# Designing a helical minibinder for a Thermocladium DtxR family repressor

This site on the DtxR family iron (metal) dependent repressor from Thermocladium poses a problem of mixed chemistry. Aromatic and aliphatic side chains from helices and loops lie alongside charged and amide groups. A binder has to fit the nonpolar surface while compensating for any polar group that it takes out of water.

The starting design was an 84-residue minibinder that met the site with helices 1 and 3. All structures and effects on binding were computed by a predictive model, and none was measured.

Target sequence: MLPSISRRELSYLLVIMNLSEESGKASISKIAKSIGVSPPSAYEEVNHLEKKSLVEKDVDGVTVTNEGRKAVSLLLSSHRIIETWLKNLGFTDEEACNLASQFDEYVPIQVVERLFDSLGKPSKCPHGLPIESPSQS

Starting binder sequence: MSDRKILFKIINYMAKFLKKLDKSENEEEAIEEIREAKRQIREIYDRAAKNNDKDPSKYFKQIKEFLEIMEEDILEEFEKAKKN

Predicted starting complex, target first:
Amino acid sequence: MLPSISRRELSYLLVIMNLSEESGKASISKIAKSIGVSPPSAYEEVNHLEKKSLVEKDVDGVTVTNEGRKAVSLLLSSHRIIETWLKNLGFTDEEACNLASQFDEYVPIQVVERLFDSLGKPSKCPHGLPIESPSQS
Amino acid sequence: MSDRKILFKIINYMAKFLKKLDKSENEEEAIEEIREAKRQIREIYDRAAKNNDKDPSKYFKQIKEFLEIMEEDILEEFEKAKKN
Repeated sequence: MLPSISRRELSYLLVIMNLSEESGKASISKIAKSIGVSPPSAYEEVNHLEKKSLVEKDVDGVTVTNEGRKAVSLLLSSHRIIETWLKNLGFTDEEACNLASQFDEYVPIQVVERLFDSLGKPSKCPHGLPIESPSQS
Repeated sequence: MSDRKILFKIINYMAKFLKKLDKSENEEEAIEEIREAKRQIREIYDRAAKNNDKDPSKYFKQIKEFLEIMEEDILEEFEKAKKN
């Protein structure tokens, strides 16, 4: 099973989560400003995310659903595990991050889990960020 | 070719392969894609080993293991689909 979101979807969900923590709900205009796109473009992507049940809209703004939070967690875990694997191959921190971002969304979760196990279930990625097991911990 | 150049070439190829594999719609296409990836990566390794004194085997084993894990996952997913 692949991660349920793309890297573009991840970027939007992280911005919406951050804005929601600051002010309760994220407006389209603030989302657009944070992403660096026009308000119509942000509106279209938010509608896309809503169709996938990753966000909810109402008159006051946008929030991330529990499904959206799960999807973010899965892709972040995949990214961090793949970064660690690439570091073990001999890449620098920056190289590992950039390369992992190119394909992390295409690696099935079951494959990421086996990679995680083969690396010794590292608790932190090369950047010092925590790694959560893709399976239930 | 230096170890870093070889390693970048392999990982960039893997990124393209994984994107193409994501578009596969049946077992035959998926298996052919991974067999092609194994062949291409082996060719890169063999060329590198022939042309320098350095032994790139330190990273080749890990990459081969990753591809084997991918292949096993593909086969398991298609086997589950056949039972449904």

Each mutant was built from and compared with the working design, the best sequence up to that point. All substitutions were in the binder.

## 1. L7F/I11A

On helix 1, Leu7 touched target Leu89 and Phe91, while Ile11 sat among target Trp85, Leu86, Phe91 and Leu99. Predicted affinity fell sharply. The mutant could not be placed reliably on the target. Alanine may have left a cavity, or phenylalanine may have crowded its neighbors, but the effects were not separated.

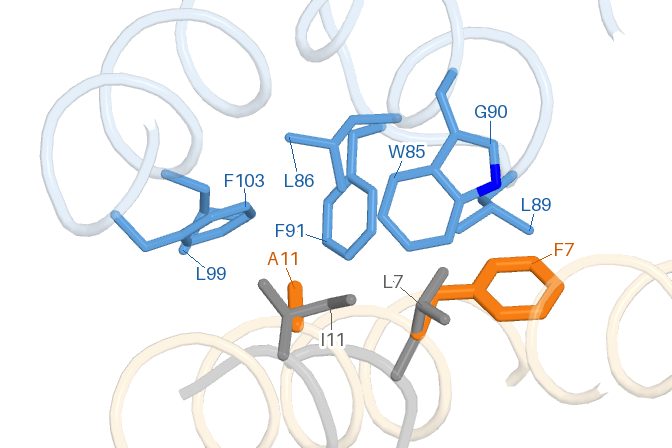
I11A and L7F near target Trp85, Leu89, Phe91 and Leu99, with old side chains in gray, new ones in orange and target residues in blue. Here and below, any dashes link polar atoms that lie close in one sampled model; only those that persist from model to model count as bonds in the text.

## 2. R4E/D73F

Arg4 on helix 1 formed a salt bridge with target Glu95, and Asp73 on helix 3 lay against target Pro108 and Val111. The pair was predicted to be neutral and was not kept. Glu4 put a like charge near target Glu95, while Phe73 retained the aspartate's partners and added target Gln110. A loss and a gain may have canceled, or both may have been small.

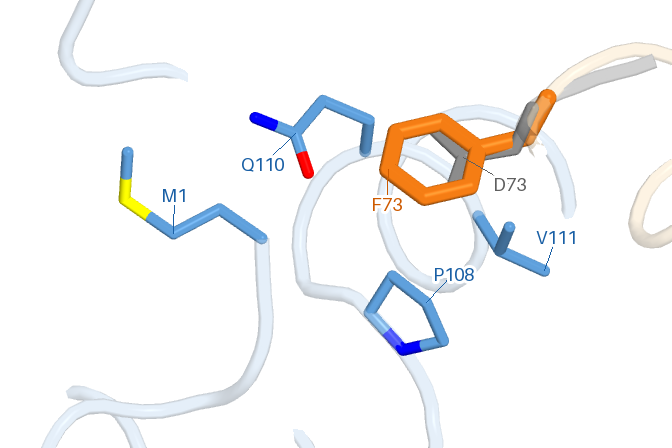
D73F beside target Pro108, Gln110 and Val111.

## 3. L18A/K19M/D22E/I63L

Leu18 contacted target Phe103, Lys19 and Asp22 met target Tyr106, and Ile63 on helix 3 rested on target Trp85 and Leu89. The combination was computed to be strongly unfavorable. Ala18 lost target Phe103 and only grazed Tyr106, and binder Met14 lost target Trp85. The other substituted positions kept their partners, with Glu22 adding target Leu2. Lost nonpolar bulk at position 18 is a plausible cause, though it was not isolated.

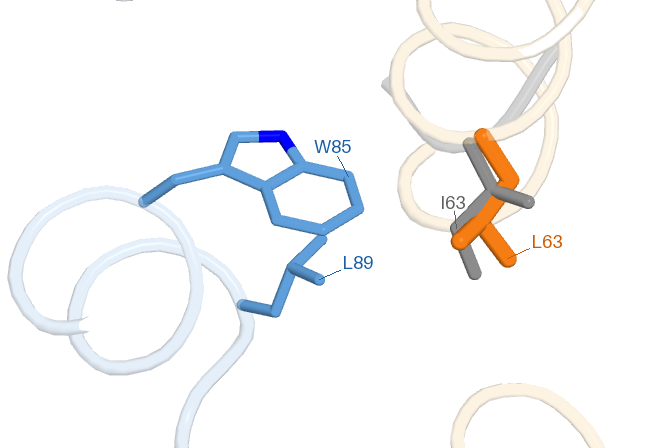
I63L next to target Trp85 and Leu89.

## 4. K19Q/E68A

Lys19 lay along target Tyr106, whereas Glu68 on helix 3 had no persistent target contact. Predicted affinity was essentially unchanged, and the starting design remained in place. Gln19 still met target Tyr106 and also hydrogen-bonded to the backbone of Gln102. Such a bond may do little more than replace one with water.

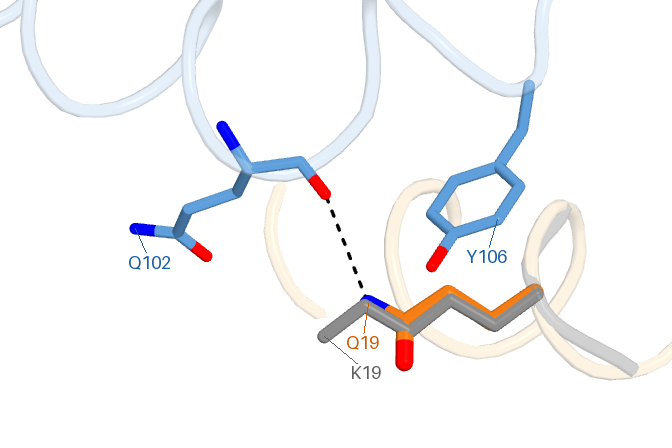
K19Q with target Gln102 and Tyr106.

## 5. L18F/E77V

Leu18 touched target Phe103, and Glu77 on helix 3 only brushed target Met1 and Gln110. This mutant had lower predicted affinity. Phe18 spread across target Phe103, Tyr106, Val107 and Pro108, and Val77 met target Gln110. Binder Phe66 exchanged target Val107 for Leu115, while binder Asp73 left target Pro108 and paired with Arg114. These mixed changes do not clearly explain the result.

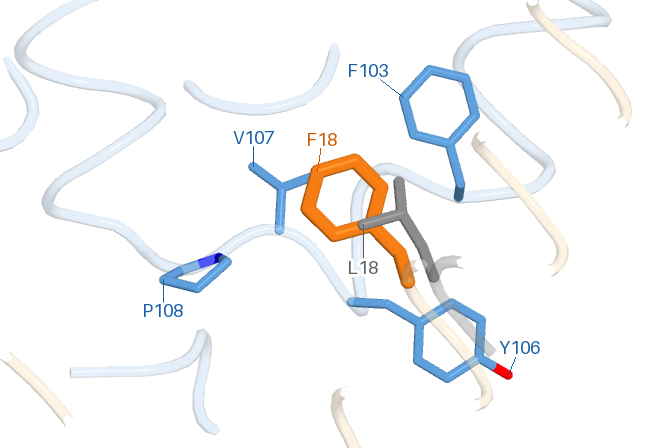
L18F among target Phe103, Tyr106, Val107 and Pro108.

## 6. D22K/M70K

Asp22 sat against target Tyr106, and Met70 on helix 3 covered target Pro108 and Val111. The two lysines were predicted to be highly deleterious, and no dependable bound arrangement emerged. Placing a charge against proline and valine would probably cost hydration with nothing in return, although the charge reversal at position 22 could also have contributed.

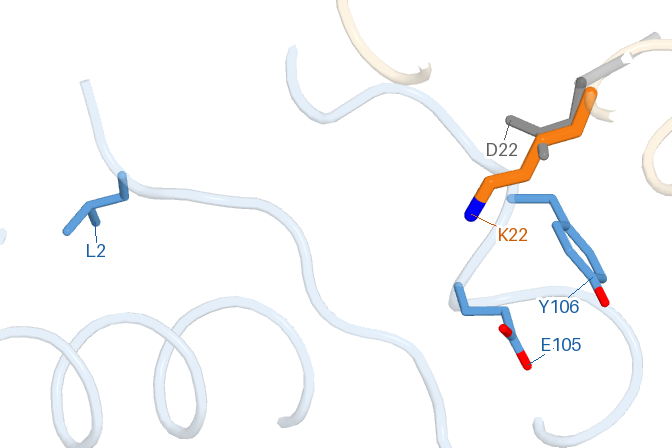
D22K near target Leu2, Glu105 and Tyr106.

## 7. R4L/F8V/K19I/E72D

Arg4 and Glu72 formed salt bridges with target Glu95 and Arg114, respectively. Phe8 touched target Phe91, Glu95 and Leu99, and Lys19 met target Tyr106. A large decrease in predicted affinity followed, with the complex too uncertain for contacts to be assigned. Valine may have been too short at position 8, and both valine and isoleucine are β-branched, which can strain a helix. No single substitution could be blamed.

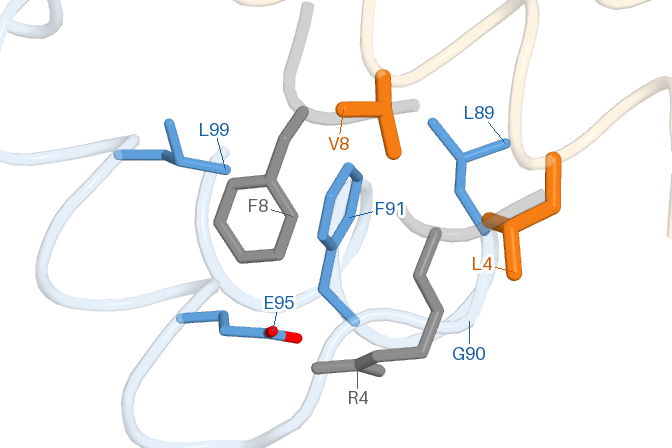
F8V and R4L near target Phe91, Glu95 and Leu99.

## 8. F8W/K19R/Y59W/F66Y

Phe8 lay against target Phe91, Glu95 and Leu99, and Lys19 against target Tyr106. On helix 3, Tyr59 skimmed target Leu89, and Phe66 contacted target Trp85, Val107 and Val111. Predicted affinity was far lower.

Arg19 and Trp59 met the same partners as their predecessors, but Trp8 kept only target Leu99 and Tyr66 touched only target Leu115. Binder Ile11, Met14 and Gln62 also lost contacts, although Leu18 gained target Tyr106. The added bulk, or the new hydroxyl at position 66, may have disturbed the fit of both helices.

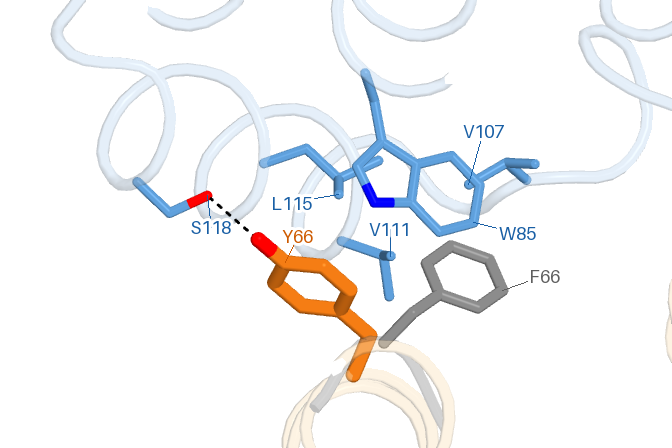
F66Y with target Trp85, Val107, Val111 and Leu115.

## 9. L7A/I69V

Leu7 reached target Leu89 and Phe91, and Ile69 on helix 3 touched target Val111 and Arg114. Shortening both was computed to be very unfavorable. Ala7 lost target Leu89, whereas Val69 kept its partners. New contacts from binder Met14, Tyr59 and Phe66 did not compensate. The loss of leucine's nonpolar surface at position 7 seems the likelier cause.

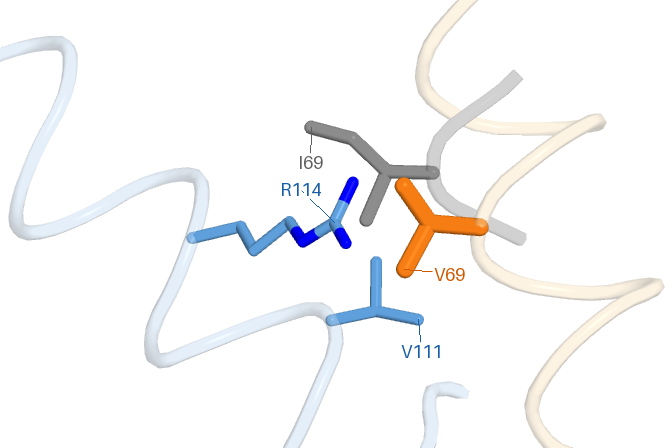
I69V beside target Val111 and Arg114.

## 10. L18F/D73Y

Leu18 rested on target Phe103, and Asp73 on target Pro108 and Val111. Predicted affinity rose, and this mutant became the working design.

Phe18 touched target Phe103 and Val107, while Tyr73 covered target Pro108, Gln110 and Val111. Binder Phe66 added target Leu115, and binder Arg4 hydrogen-bonded to the backbone of target Gly90. The salt bridge to target Arg114 passed from binder Glu72 to Glu76. The rings probably covered this largely nonpolar patch more fully. Since L18F also appeared in the unfavorable mutant 5, it cannot take the credit alone.

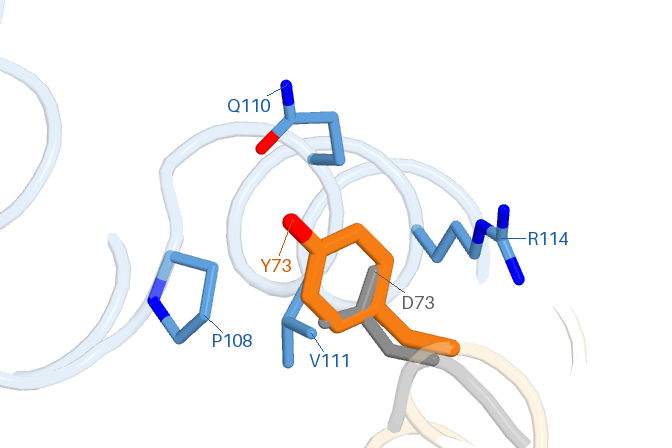
D73Y with target Pro108, Gln110, Val111 and Arg114.

## 11. A15V/F18Y

Ala15 and Phe18, about a turn apart on helix 1, both touched target Phe103, and Phe18 also met target Val107. Predicted affinity decreased relative to the new working design. Val15 added target Gln102, and Tyr18 kept the phenylalanine's partners, so lost contacts do not account for the result. One possibility is that the tyrosine hydroxyl was poorly accommodated among nonpolar neighbors.

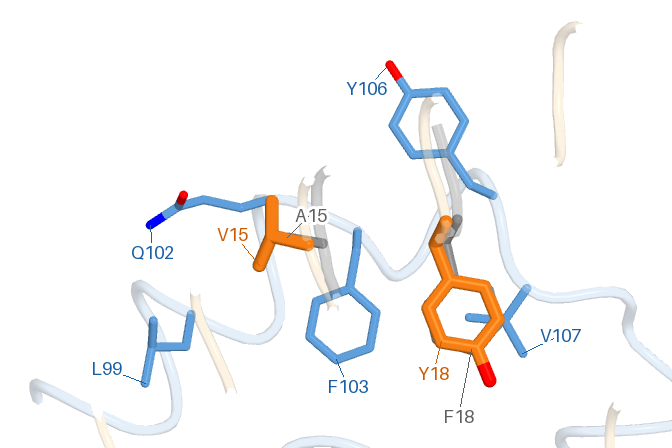
F18Y and A15V near target Gln102, Phe103 and Val107.

## 12. Y59I/Q62E

Both positions faced target Leu89, with Gln62 in contact and Tyr59 only just reaching it. The pair was predicted to be strongly deleterious. Ile59 and Glu62 both touched that leucine, and binder Glu72 regained its salt bridge with target Arg114. The contacts offer no clear explanation, though a carboxylate beside leucine may have been costly to desolvate.

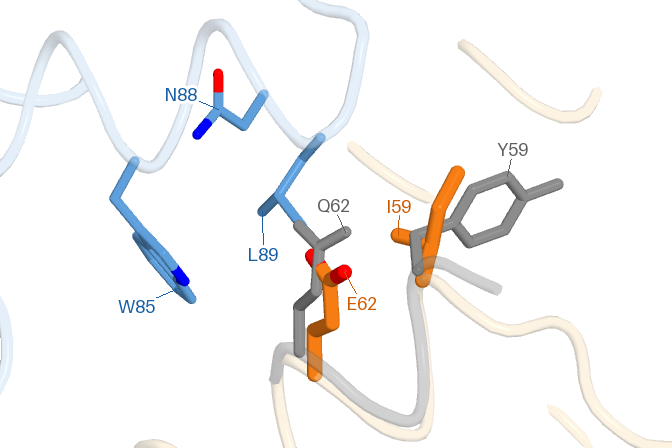
Q62E and Y59I beside target Trp85, Asn88 and Leu89.

## 13. F8M/L21Y/Y59K/L67M

Phe8 contacted target Phe91, Glu95 and Leu99, and Tyr59 grazed target Leu89. Leu21 on helix 1 and Leu67 on helix 3 had no lasting target partners. The set was predicted to be beneficial, and all four substitutions entered the working design.

Lys59 lay against target Leu89 and hydrogen-bonded to its backbone. Met8 kept target Phe91 and Leu99, Tyr21 lightly touched target Pro108, and Met67 stayed off the interface. Binder Arg4 lost its bond to target Gly90. Lysine may suit this spot by combining a nonpolar stem with a hydrogen-bond donor, and flexible methionine may fit readily at position 8, but the gain belongs to the set.

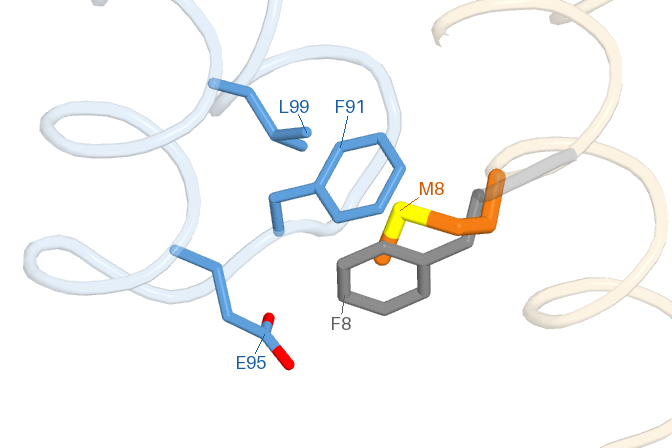
F8M with target Phe91, Glu95 and Leu99.

## 14. R4K/F18W/F66M/I69V

Arg4 paired with target Glu95, and Phe18 touched target Phe103 and Val107. Phe66 sat among target Trp85, Val107, Val111 and Leu115, and Ile69 met target Val111 and Arg114. Predicted affinity fell.

Lys4 kept the salt bridge and added target Phe91, while Trp18 left target Phe103 for Tyr106, Val107, Pro108 and Val111. Met66 retained only target Trp85, and Val69 only target Arg114. Binder Met70 lost its contacts and Lys59 its hydrogen bond. A larger ring at 18 and the missing ring at 66 probably disrupted the central packing.

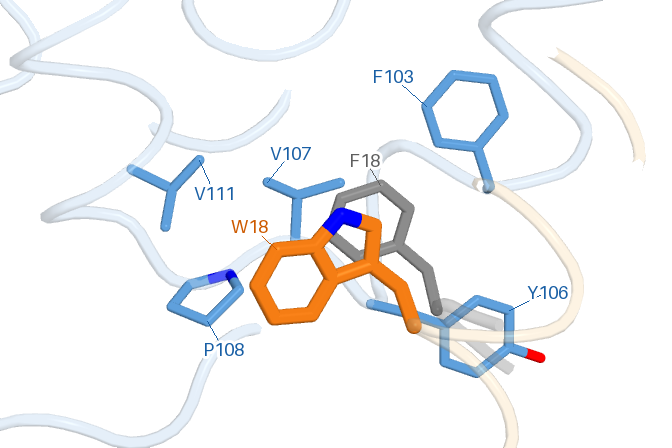
F18W among target Phe103, Tyr106, Val107, Pro108 and Val111.

## 15. A15E/Q62I/E65A/M70G

Ala15 touched target Phe103, Gln62 met target Leu89, Glu65 brushed target Ser118, and Met70 covered target Pro108 and Val111. The mutant was computed to be highly unfavorable, and its position on the target was uncertain. Glycine removes a side chain and tends to destabilize helices, while Glu15 would put a charge beside an aromatic ring. Either could have contributed.

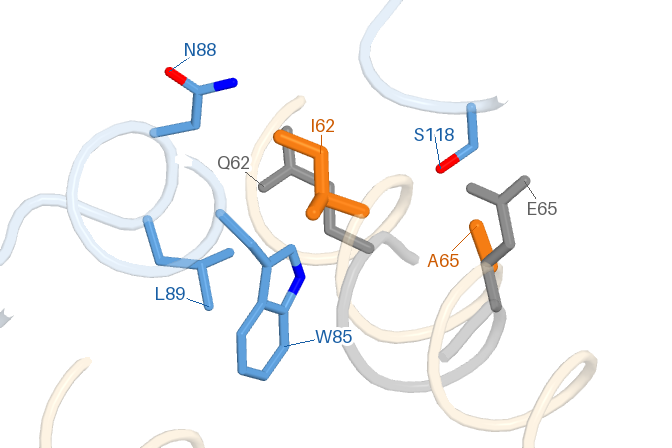
Q62I and E65A near target Trp85, Asn88, Leu89 and Ser118.

## 16. Y21N/F66Y

Tyr21 made only glancing contact with target Pro108, whereas Phe66 was surrounded by target Trp85, Val107, Val111 and Leu115. Predicted affinity decreased greatly, and no reliable complex was obtained. F66Y was also present in mutant 8, which suggests that this pocket disfavors a hydroxyl, although neither mutant tested it alone.

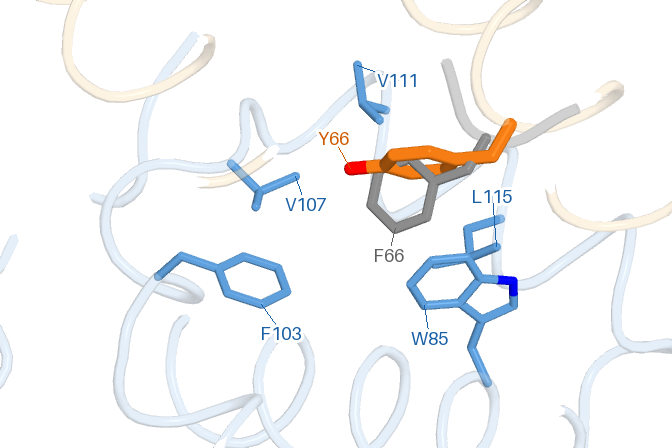
F66Y amid target Trp85, Phe103, Val107, Val111 and Leu115.

## 17. R4K/E65V/I69V/E76Q

Arg4 and Glu76 formed salt bridges with target Glu95 and Arg114, respectively. Glu65 skimmed target Ser118, and Ile69 touched target Val111 and Arg114. Predicted affinity stayed about level, and the working design was retained.

Lys4 preserved its salt bridge and Val69 its partners. Val65 and Gln76 had no persistent contacts, and binder Met70 lost target Val111. Binder Glu72 took over the pairing with target Arg114, which probably cushioned the removal of Glu76.

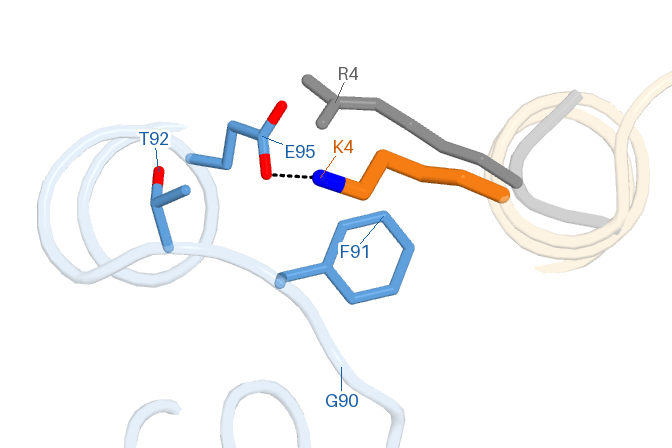
R4K beside target Phe91 and Glu95.

## 18. D3A/K19Q/N51D/K83N

Lys19 lay against target Tyr106, while Asp3, Asn51 and Lys83, one on each helix, had no regular contact with the target. The substitutions were predicted to be neutral and were not adopted. Gln19 again bonded to the backbone of target Gln102, and binder Arg4 regained its bond to target Gly90. The other new residues stayed off the interface. As in mutant 4, added hydrogen bonds appeared to be worth little here.

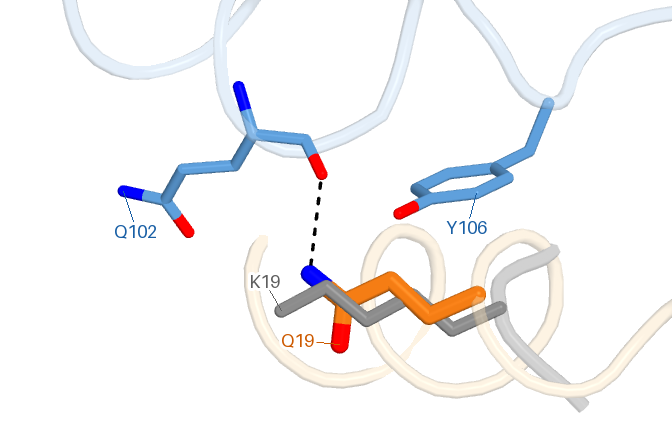
K19Q next to target Gln102 and Tyr106.

## 19. A15I/S24A

Ala15 contacted target Phe103, and Ser24 sat in a loop without a stable target partner. Predicted affinity showed no appreciable change, so the pair was not carried forward. Ile15 touched target Gln102 and Phe103, and Ala24 remained uninvolved. Position 15 apparently had room for a larger nonpolar residue. This points toward F18Y as the liability in mutant 11, though the working designs differed.

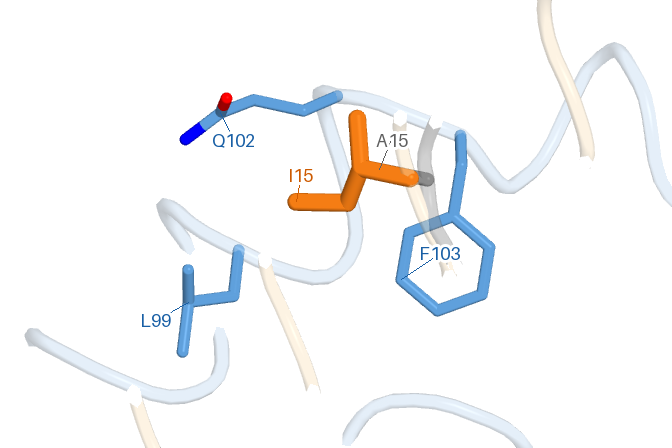
A15I with target Leu99, Gln102 and Phe103.

## The final design and what this target wants

The best design overall was mutant 13, which combined L18F/D73Y with F8M/L21Y/Y59K/L67M. Its predicted affinity was far higher than that of the starting design, and its interface was modelled with confidence.

Final binder sequence: MSDRKILMKIINYMAKFFKKYDKSENEEEAIEEIREAKRQIREIYDRAAKNNDKDPSKKFKQIKEFMEIMEEYILEEFEKAKKN

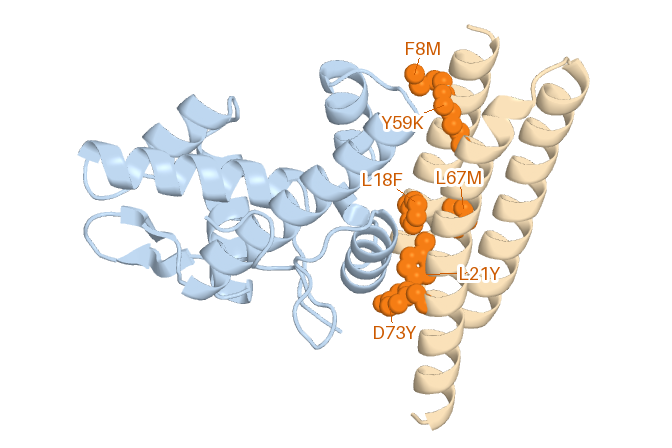
The whole final complex, with the target in pale blue, the binder in pale orange and side chains that differ from the start as orange spheres.

The predictions favor a continuous nonpolar face across binder helices 1 and 3. On helix 1, Leu7, Met8, Ile11 and Met14 together covered target Trp85, Leu86, Phe91 and Leu99, a region that appears to suit medium or large hydrophobic side chains. On helix 3, Ile63 lay over target Trp85 and Leu89. Phenylalanine is favored at binder position 18, against target Phe103 and Val107, and at 66, among target Trp85, Val107, Val111 and Leu115. Binder Met70 and Tyr73 extended this face over target Pro108 and Val111.

Around that face, the predictions favor binder Lys59 and an uncharged Gln62 beside target Leu89. They tolerate lysine or arginine at binder position 4, alanine or isoleucine at 15, lysine or glutamine at 19, and isoleucine or valine at 69. A glutamate at either 72 or 76 could pair with target Arg114.

Every mutant carried several substitutions, so the cautions for individual binder positions are inferences. The predictions argue against shrinking positions 7, 11, 18 or 70 to alanine or glycine, and against placing charges at 15, 62 or 70. They also disfavor tryptophan at 8 or 18, valine at 8, methionine at 66, and a hydroxyl on the ring at 18 or 66.